A tryptophan, flanked by an arginine and an aspartate and followed closely by a run of glutamates, sits in a helical stretch of YrdB, an uncharacterized protein from Escherichia coli. YrdB is the target here, and the binder is a nanobody. All structures and outcomes come from computation, and none has been tested by experiment.

Target sequence: MNQAIQFPDREEWDENKKCVCFPALVNGMQLTCAISGESLAYRFTGDTPEQWLASFRQHRWDLEEEAENLIQEQSEDDQGWVWLP

Starting nanobody: EVQLVESGGGVVQPGRSLRLSCAASGFTFRTHSMHWVRQAPGKGLEWIGNIFQLGRTKYNPSLKSLVTISRDDSTNTLYLQMNSLRAEDTAIYYCARRDGGRGRRGDVGAFAYWGKGTLVTVSS

Here is the predicted structure of the unmutated complex.
């Protein structure tokens, strides 16, 4: 199945879920992708939400490609979020 | 400077298996997704698959059952295991890394860094 997946150039830190959140548009419908601060620290180092956002921006292409793969595998949680490990 | 050096190619008989290696240097290997691509004689480039930073893999559907990509971050080495080789698998095999490009997402961008390739010839 061909899916049109686009990633707007937006991201933000979610203090409640301790993650960087970024949207995906899947056939025009938005869903939320997320990667925890802990995962960003493990992957790329960093100790603060500001540093984790910077790491996301610096590695955006790889992370969005990973999110695209997970979306194609229908790996949403029970709230419809796609979490990168 | 970024360097990628493939090895492990050679002449193999149909039905056999072969593991290719890619030695990476000049960048922090563990923080990058890595890719394998091949080019058969007279053909265009064919994407084989990739492996993400934490080891999740994605494969070209036409090759999914024949290949396995792995990485060893302690030795900065990317691997391609190929099984049940056929004559049509004869190709130059390259490892590649994308440009991480801040803030850019679109049609899958060109690979910014390539090895020189390793030739695999499947012949009886």
């Amino acid at each position: 199945m061909n899916q049109a997946i686009q990633f707007p150039d937006r991201e933000e830190w979610d203090e409640n879920k301790k993650c960087v959140c970024f949207p995906a548009l899947v056939n025009g419908m938005q869903l939320t992708c997320a990667i925890s601060g802990e995962s960003l620290a493990y992957r790329f180092t960093g100790d603060t939400p500001e540093q984790w956002l910077a790491s996301f921006r610096q590695h955006r292409w790889d992370l969005e490609e990973e999110a695209e793969n997970l979306i194609q595998e229908q790996s949403e949680d029970d709230q419809g979020w796609v979490w990168l490990p | 400077e970024v360097q990628l050096v493939e090895s492990g190619g050679g002449v193999v008989q149909p039905g056999r298996s072969l593991r290719l290696s890619c030695a990476a240097s000049g960048f922090t290997f563990r923080t990058h997704s890595m890719h394998w691509v091949r080019q058969a004689p007279g053909k265009g480039l064919e994407w084989i698959g990739n492996i993400f930073q934490l080891g999740r893999t994605k494969y070209n559907p036409s090759l999914k059952s024949l290949v396995t990509i792995s990485r060893d971050d302690s030795t900065n080495t990317l691997y391609l295991q190929m099984n049940s080789l056929r004559a049509e698998d004869t190709a130059i095999y390259y490892c590649a890394r994308r440009d991480g490009g801040r803030g850019r997402r679109g049609d899958v961008g060109a690979f910014a860094y390539w090895g020189k390739g390793t030739l695999v010839t499947v012949s009886s």

Numbering runs sequentially along each chain, with no antibody scheme. Residues are the nanobody's unless marked as the target's. Each variant is made from, and compared with, the baseline, meaning the best design so far.

The first variant, Q53S, shortens a polar side chain in CDR2. The starting design has no reliable placement on YrdB, so the partners of Q53 are unknown. By the model, the variant is less likely to bind. It cannot be placed either, leaving the loss unexplained.

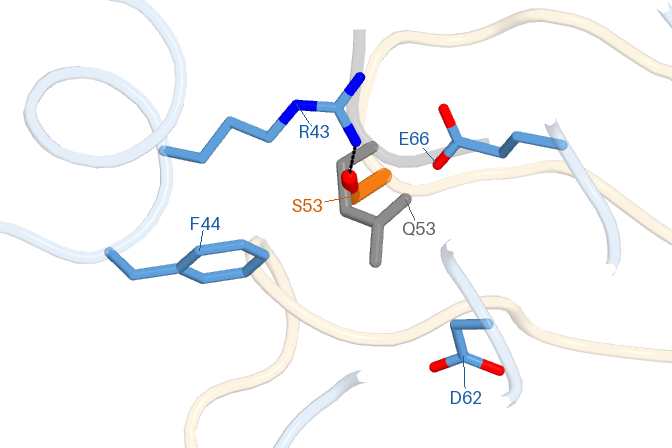
Q53S near target R43, F44, D62 and E66, with the old side chain gray, the new one orange and target residues blue. These views use one predicted model apiece and draw its polar contacts as dashes; only those that persist from model to model count as bonds in the text.

T31V swaps a hydroxyl for a methyl group in CDR1, again at a position without known contacts. Predicted binding is about the same. The pose remains uncertain, and the starting design stays the baseline.

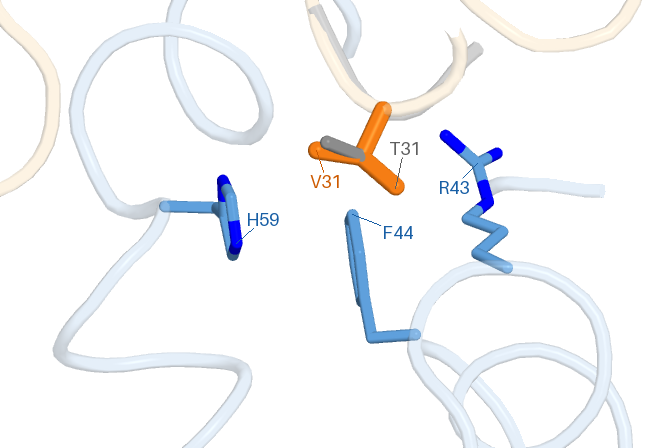
T31V beside target R43, F44 and H59.

Next, K58R in CDR2 is paired with A110G in CDR3, neither old residue having a known partner. This variant is expected to be a far stronger binder and becomes the baseline. A defined pose appears: R58 forms salt bridges with target E65 and E68 and rests against target N69, while G110 grazes the tryptophan, target W61. Arginine's broad charged group may suit the paired glutamates, and glycine may give the loop room, but this comparison cannot apportion the credit.

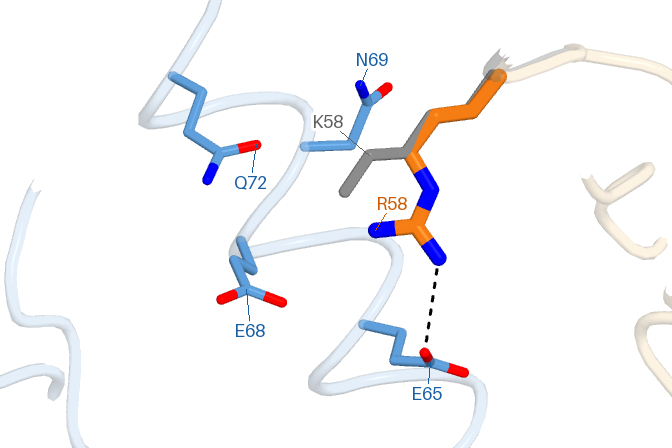
K58R with target E65, E68, N69 and Q72.

Q53V replaces a glutamine that now hydrogen-bonds to target R43 and lies against target F44. The model finds binding slightly more likely, and the edit is kept. V53 only brushes target R43, so the contacts do not explain the gain, though the glutamine's hydrogen bond seems dispensable.

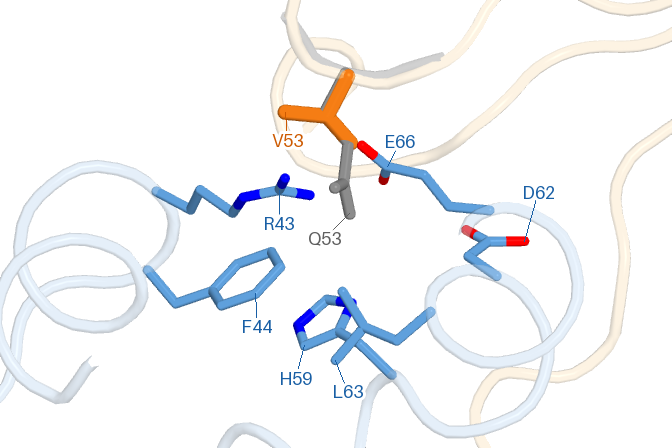
Q53V among target R43, F44, H59, D62, L63 and E66.

G103P puts proline in place of a CDR3 glycine that has no lasting target contact. The result is a weaker predicted binder, and it is dropped. P103 does pack against target W61, but its ring also restricts the backbone, which may cost more than the contact repays in this version of the loop.

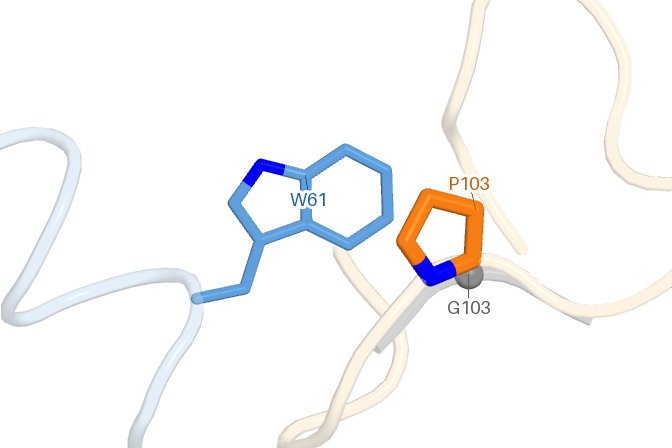
G103P next to target W61.

S33A, R58K and D99R come together. In CDR1, S33 meets target D62 through packing and a backbone hydrogen bond; R58 bridges target E65 and E68; and D99, in CDR3, skims target W61. The modelled likelihood of binding hardly moves, so the baseline stands. A33 and R99 preserve the old contacts, as is natural for a bond made by backbone atoms at 33. K58 loses the salt bridges, stays against target N69 and hydrogen-bonds to target Q72. The edits could be individually neutral or could offset each other.

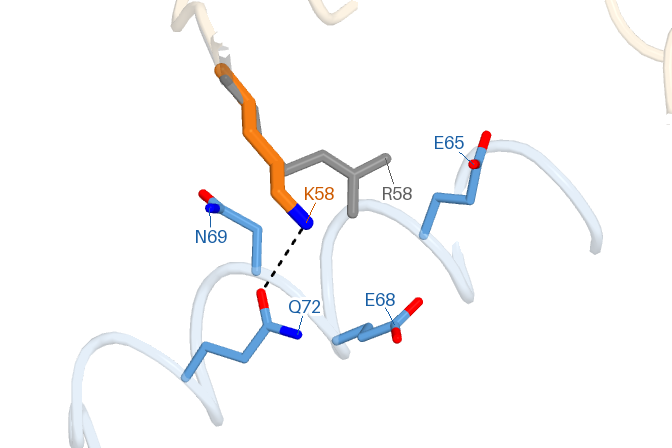
R58K with target E65, E68, N69 and Q72.

G106S adds a small polar side chain at a CDR3 position that makes no consistent contact. Expected binding is essentially unchanged, and the edit is left behind. The serine finds no partner either, which probably accounts for the indifference.

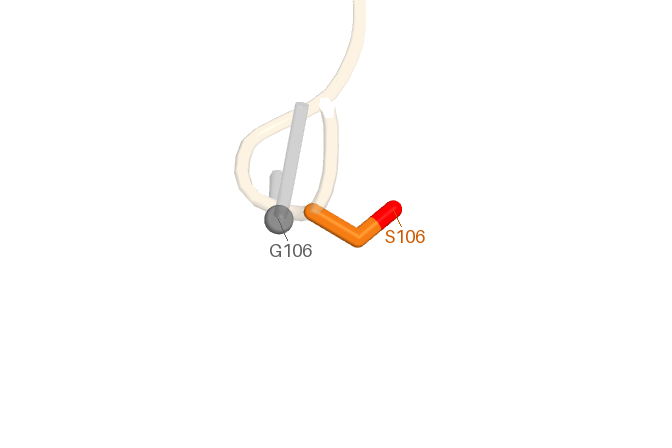
G106S, with no target residue near enough to draw.

Another variant combines R58K, R98A and G110A. Besides the salt bridges of R58, this involves R98 in CDR3, which lies against target W61 and pairs with target E65, and G110, at the edge of the same tryptophan. By the model, binding becomes far less likely, and the variant is discarded. No dependable pose remains. Since R58K was tolerated in other company, suspicion falls on losing R98 or enlarging G110, though neither is isolated here.

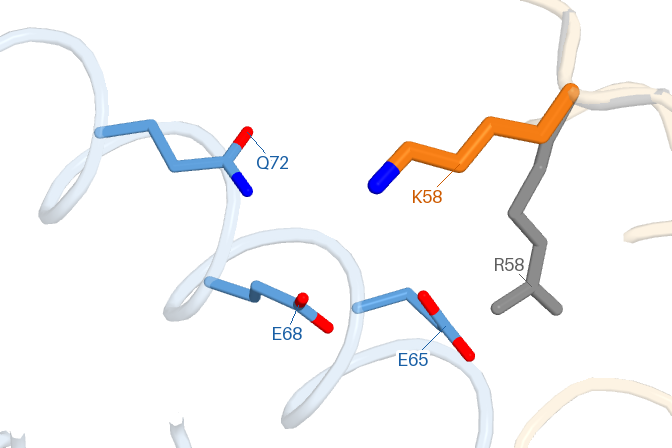
R58K near target E65, E68 and Q72, with the old binder laid onto the new pose.

G103W installs the largest side chain at a glycine with no regular partner. A much weaker binder is expected, and the baseline is unchanged. The nanobody can no longer be placed with confidence. Perhaps the loop cannot house an indole in its bound shape, but there are no contacts to confirm this.

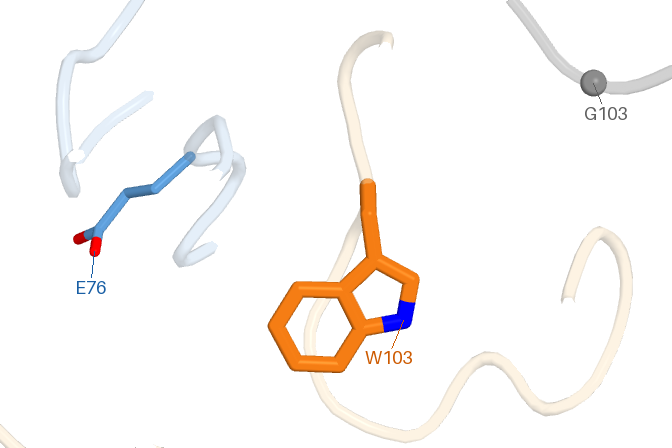
G103W and target E76, with the old binder laid onto the new pose.

H32L, L54Y and G103I alter all three CDRs. H32 lightly touches target H59 and D62, L54 nestles against target Y42, R43 and P85, and G103 has no stable contact. This combination is far less likely to bind, by the model, and is set aside. The pose is again unresolved. Crowding at 54 or 103 is plausible, but any of the edits could be responsible.

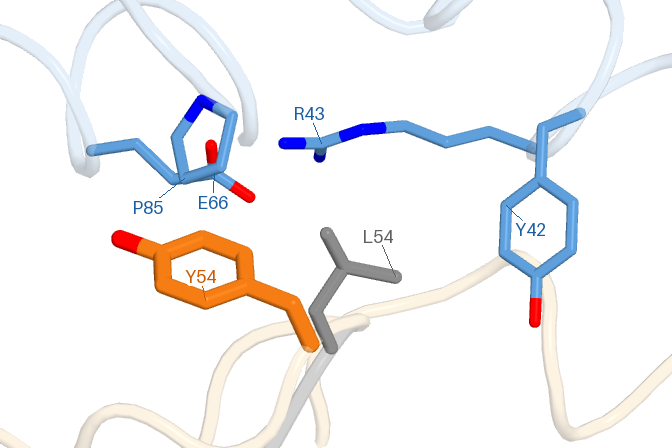
L54Y among target Y42, R43, E66 and P85.

G103P returns alongside G106R, replacing two glycines that have no steady hold on YrdB. The prediction is level with the baseline, which stays. P103 packs against target R60, W61 and E64, R106 makes a salt bridge with target E64, and G101 gains a backbone-to-backbone hydrogen bond with target R57. As proline alone was unfavorable, the arginine appears to compensate, possibly through its charge pairing.

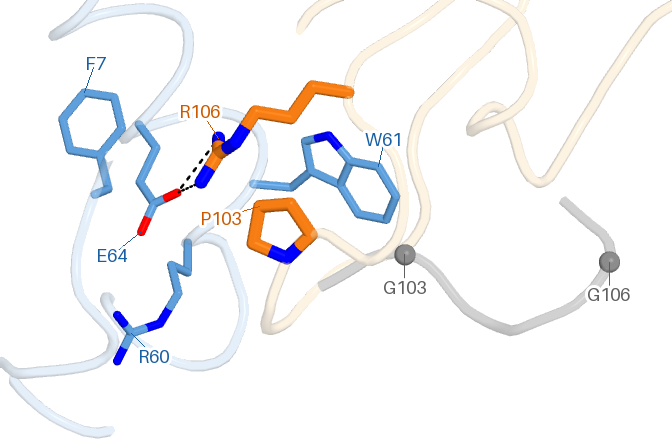
G103P and G106R with target F7, R60, W61 and E64.

H32Y enlarges the CDR1 ring that grazes target H59 and D62. The model rates binding about as likely as before, and the edit is not adopted. Y32 settles against target H59, while R30 and R104 hydrogen-bond to the backbones of target Y42 and I5, respectively. R58 gains packing with target E65 but loses its salt bridge to target E68, so gains and losses may cancel.

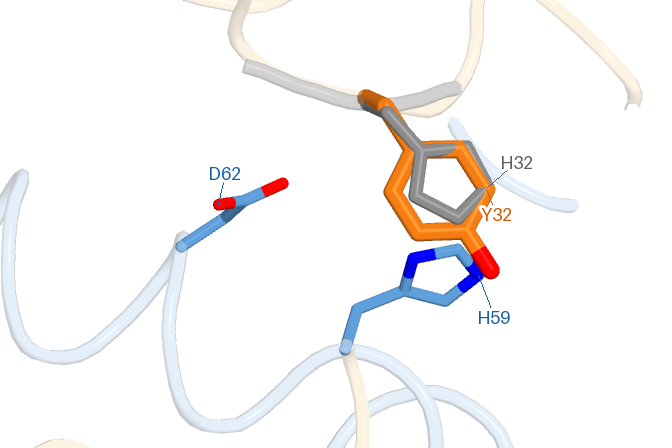
H32Y beside target H59 and D62.

L54M, R102D and G110I follow. L54 sits against target Y42, R43 and P85, and G110 borders target W61. R102, in CDR3, forms a salt bridge with target D9 and lies along target R60 despite their like charges. Predicted binding is far weaker, and none of the edits is kept. Without a trustworthy pose, the reasons are conjecture: aspartate could repel target D9, isoleucine could crowd the tryptophan, or methionine could fit less well than leucine.

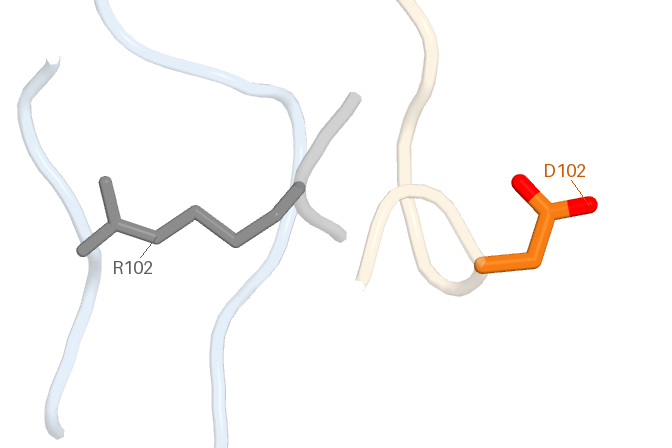
R102D, with the old binder laid onto the new pose and no target residue near enough to draw.

G110A alone restores a methyl group where glycine just reaches target W61. The variant is much less likely to bind, by the model, so glycine stays. A110 has no steady contact, R98 stops packing against target W61, R56 loses its hydrogen bond to target N69, and R58 loses its salt bridge to target E68. New contacts, from H32 to target H59, R58 to target E65 and R104 to target W61, do not make up for this. Glycine probably permits a close fit or backbone shape that positions other residues, which suggests that A110G mattered in the earlier large gain.

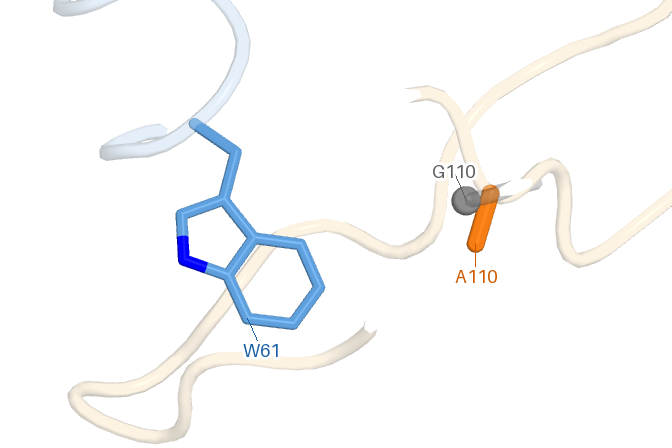
G110A next to target W61.

S33A and D99R are now combined with G103P. S33 holds target D62, D99 brushes target W61, and G103 has no persistent partner. This variant is expected to be a slightly stronger binder and becomes the baseline. A33 keeps the packing and backbone hydrogen bond with target D62, R99 still only skims target W61, and P103 packs against that tryptophan. Proline made the same contact when it lost ground alone, so its value seems to depend on the surrounding sequence in a way the contacts do not reveal.

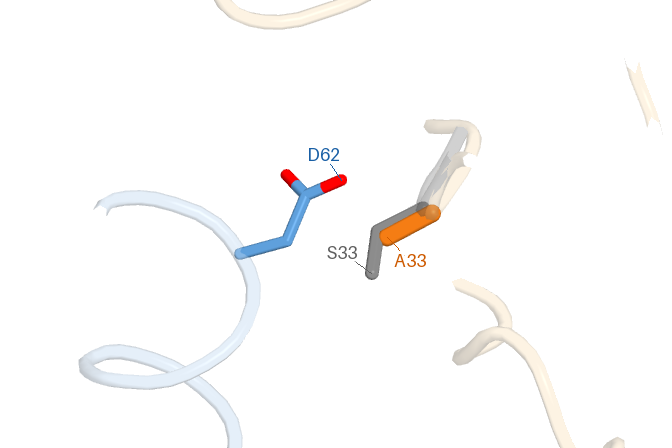
S33A beside target D62.

R58H and R104F replace two arginines, the first paired with target E65 and E68, the second in glancing contact with target W61. Modelled binding is neither clearly stronger nor weaker, and the baseline holds. H58 retains only the packing against target N69, and F104 remains at the tryptophan's margin. R102 stops packing against target R60, but G100 gains backbone-to-backbone hydrogen bonds with target R60 and W61, which may balance the missing salt bridges.

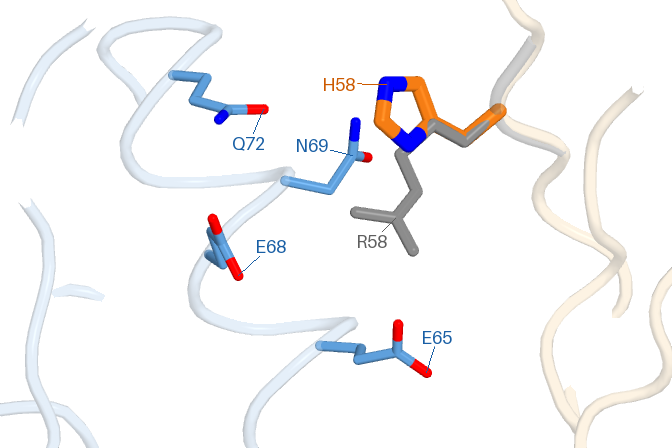
R58H with target E65, E68, N69 and Q72.

R58Y puts a neutral aromatic residue in place of the arginine that contacts target E65, E68 and N69. It is about equally likely to bind, by the model, and is not carried forward. Y58 packs against target N69 and E73 and hydrogen-bonds to the latter. Nearby, F52 loses its contact with target N69, and R56 lets go of target N69 and L70. The tyrosine's new interactions apparently substitute for those lost, so positive charge at 58 seems optional.

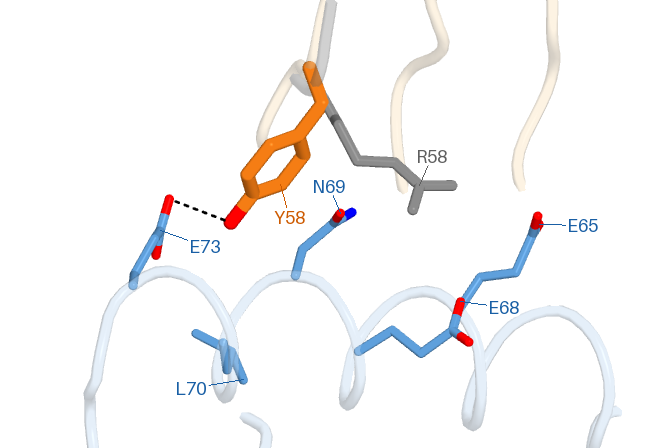
R58Y among target E65, E68, N69, L70 and E73.

The best design overall carries S33A, Q53V, K58R, D99R, G103P and A110G. It has a confidently modelled interface and is expected to be a far stronger binder than the start.

Final nanobody: EVQLVESGGGVVQPGRSLRLSCAASGFTFRTHAMHWVRQAPGKGLEWIGNIFVLGRTRYNPSLKSLVTISRDDSTNTLYLQMNSLRAEDTAIYYCARRRGGRPRRGDVGGFAYWGKGTLVTVSS

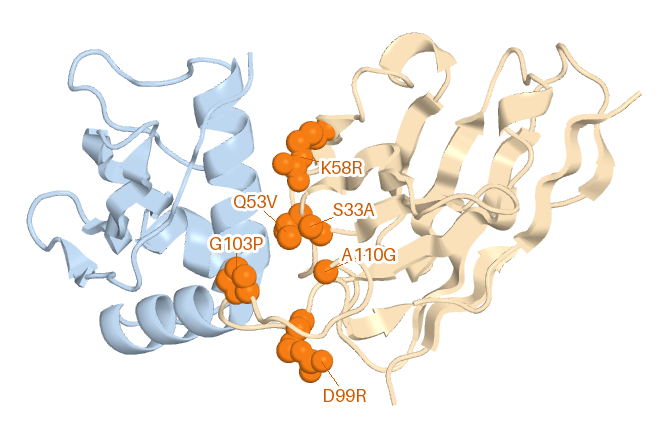
The final complex, with the target pale blue, the binder pale orange and side chains that differ from the start as orange spheres.

The predictions favor a binder that gathers CDR3 around target W61 and meets the nearby acidic residues with arginines. The clearest preference is glycine at 110, where even alanine is very costly. R98 packs against the tryptophan and pairs with target E65, R102 pairs with target D9, and the G101 backbone bonds to target Q58 and W61. In CDR2, aromatic F52 and positive R56 engage the helix around target E66 and N69, while hydrophobic L54 covers target Y42, R43 and P85. These roles rest on modelled contacts and, for 54, 98 and 102, on combined edits only. CDR1 adds contacts with target R43, F44, H59 and D62, with a small residue at 33.

Position 58 is more permissive: arginine supplies salt bridges, but tyrosine does about as well, as do lysine and histidine alongside other edits. Valine is slightly favored at 53, and proline at 103 suits only some sequence contexts. The predictions argue against adding a side chain at 110 or placing tryptophan at 103, and they suggest caution in replacing L54 or removing the positive charges at 98 and 102.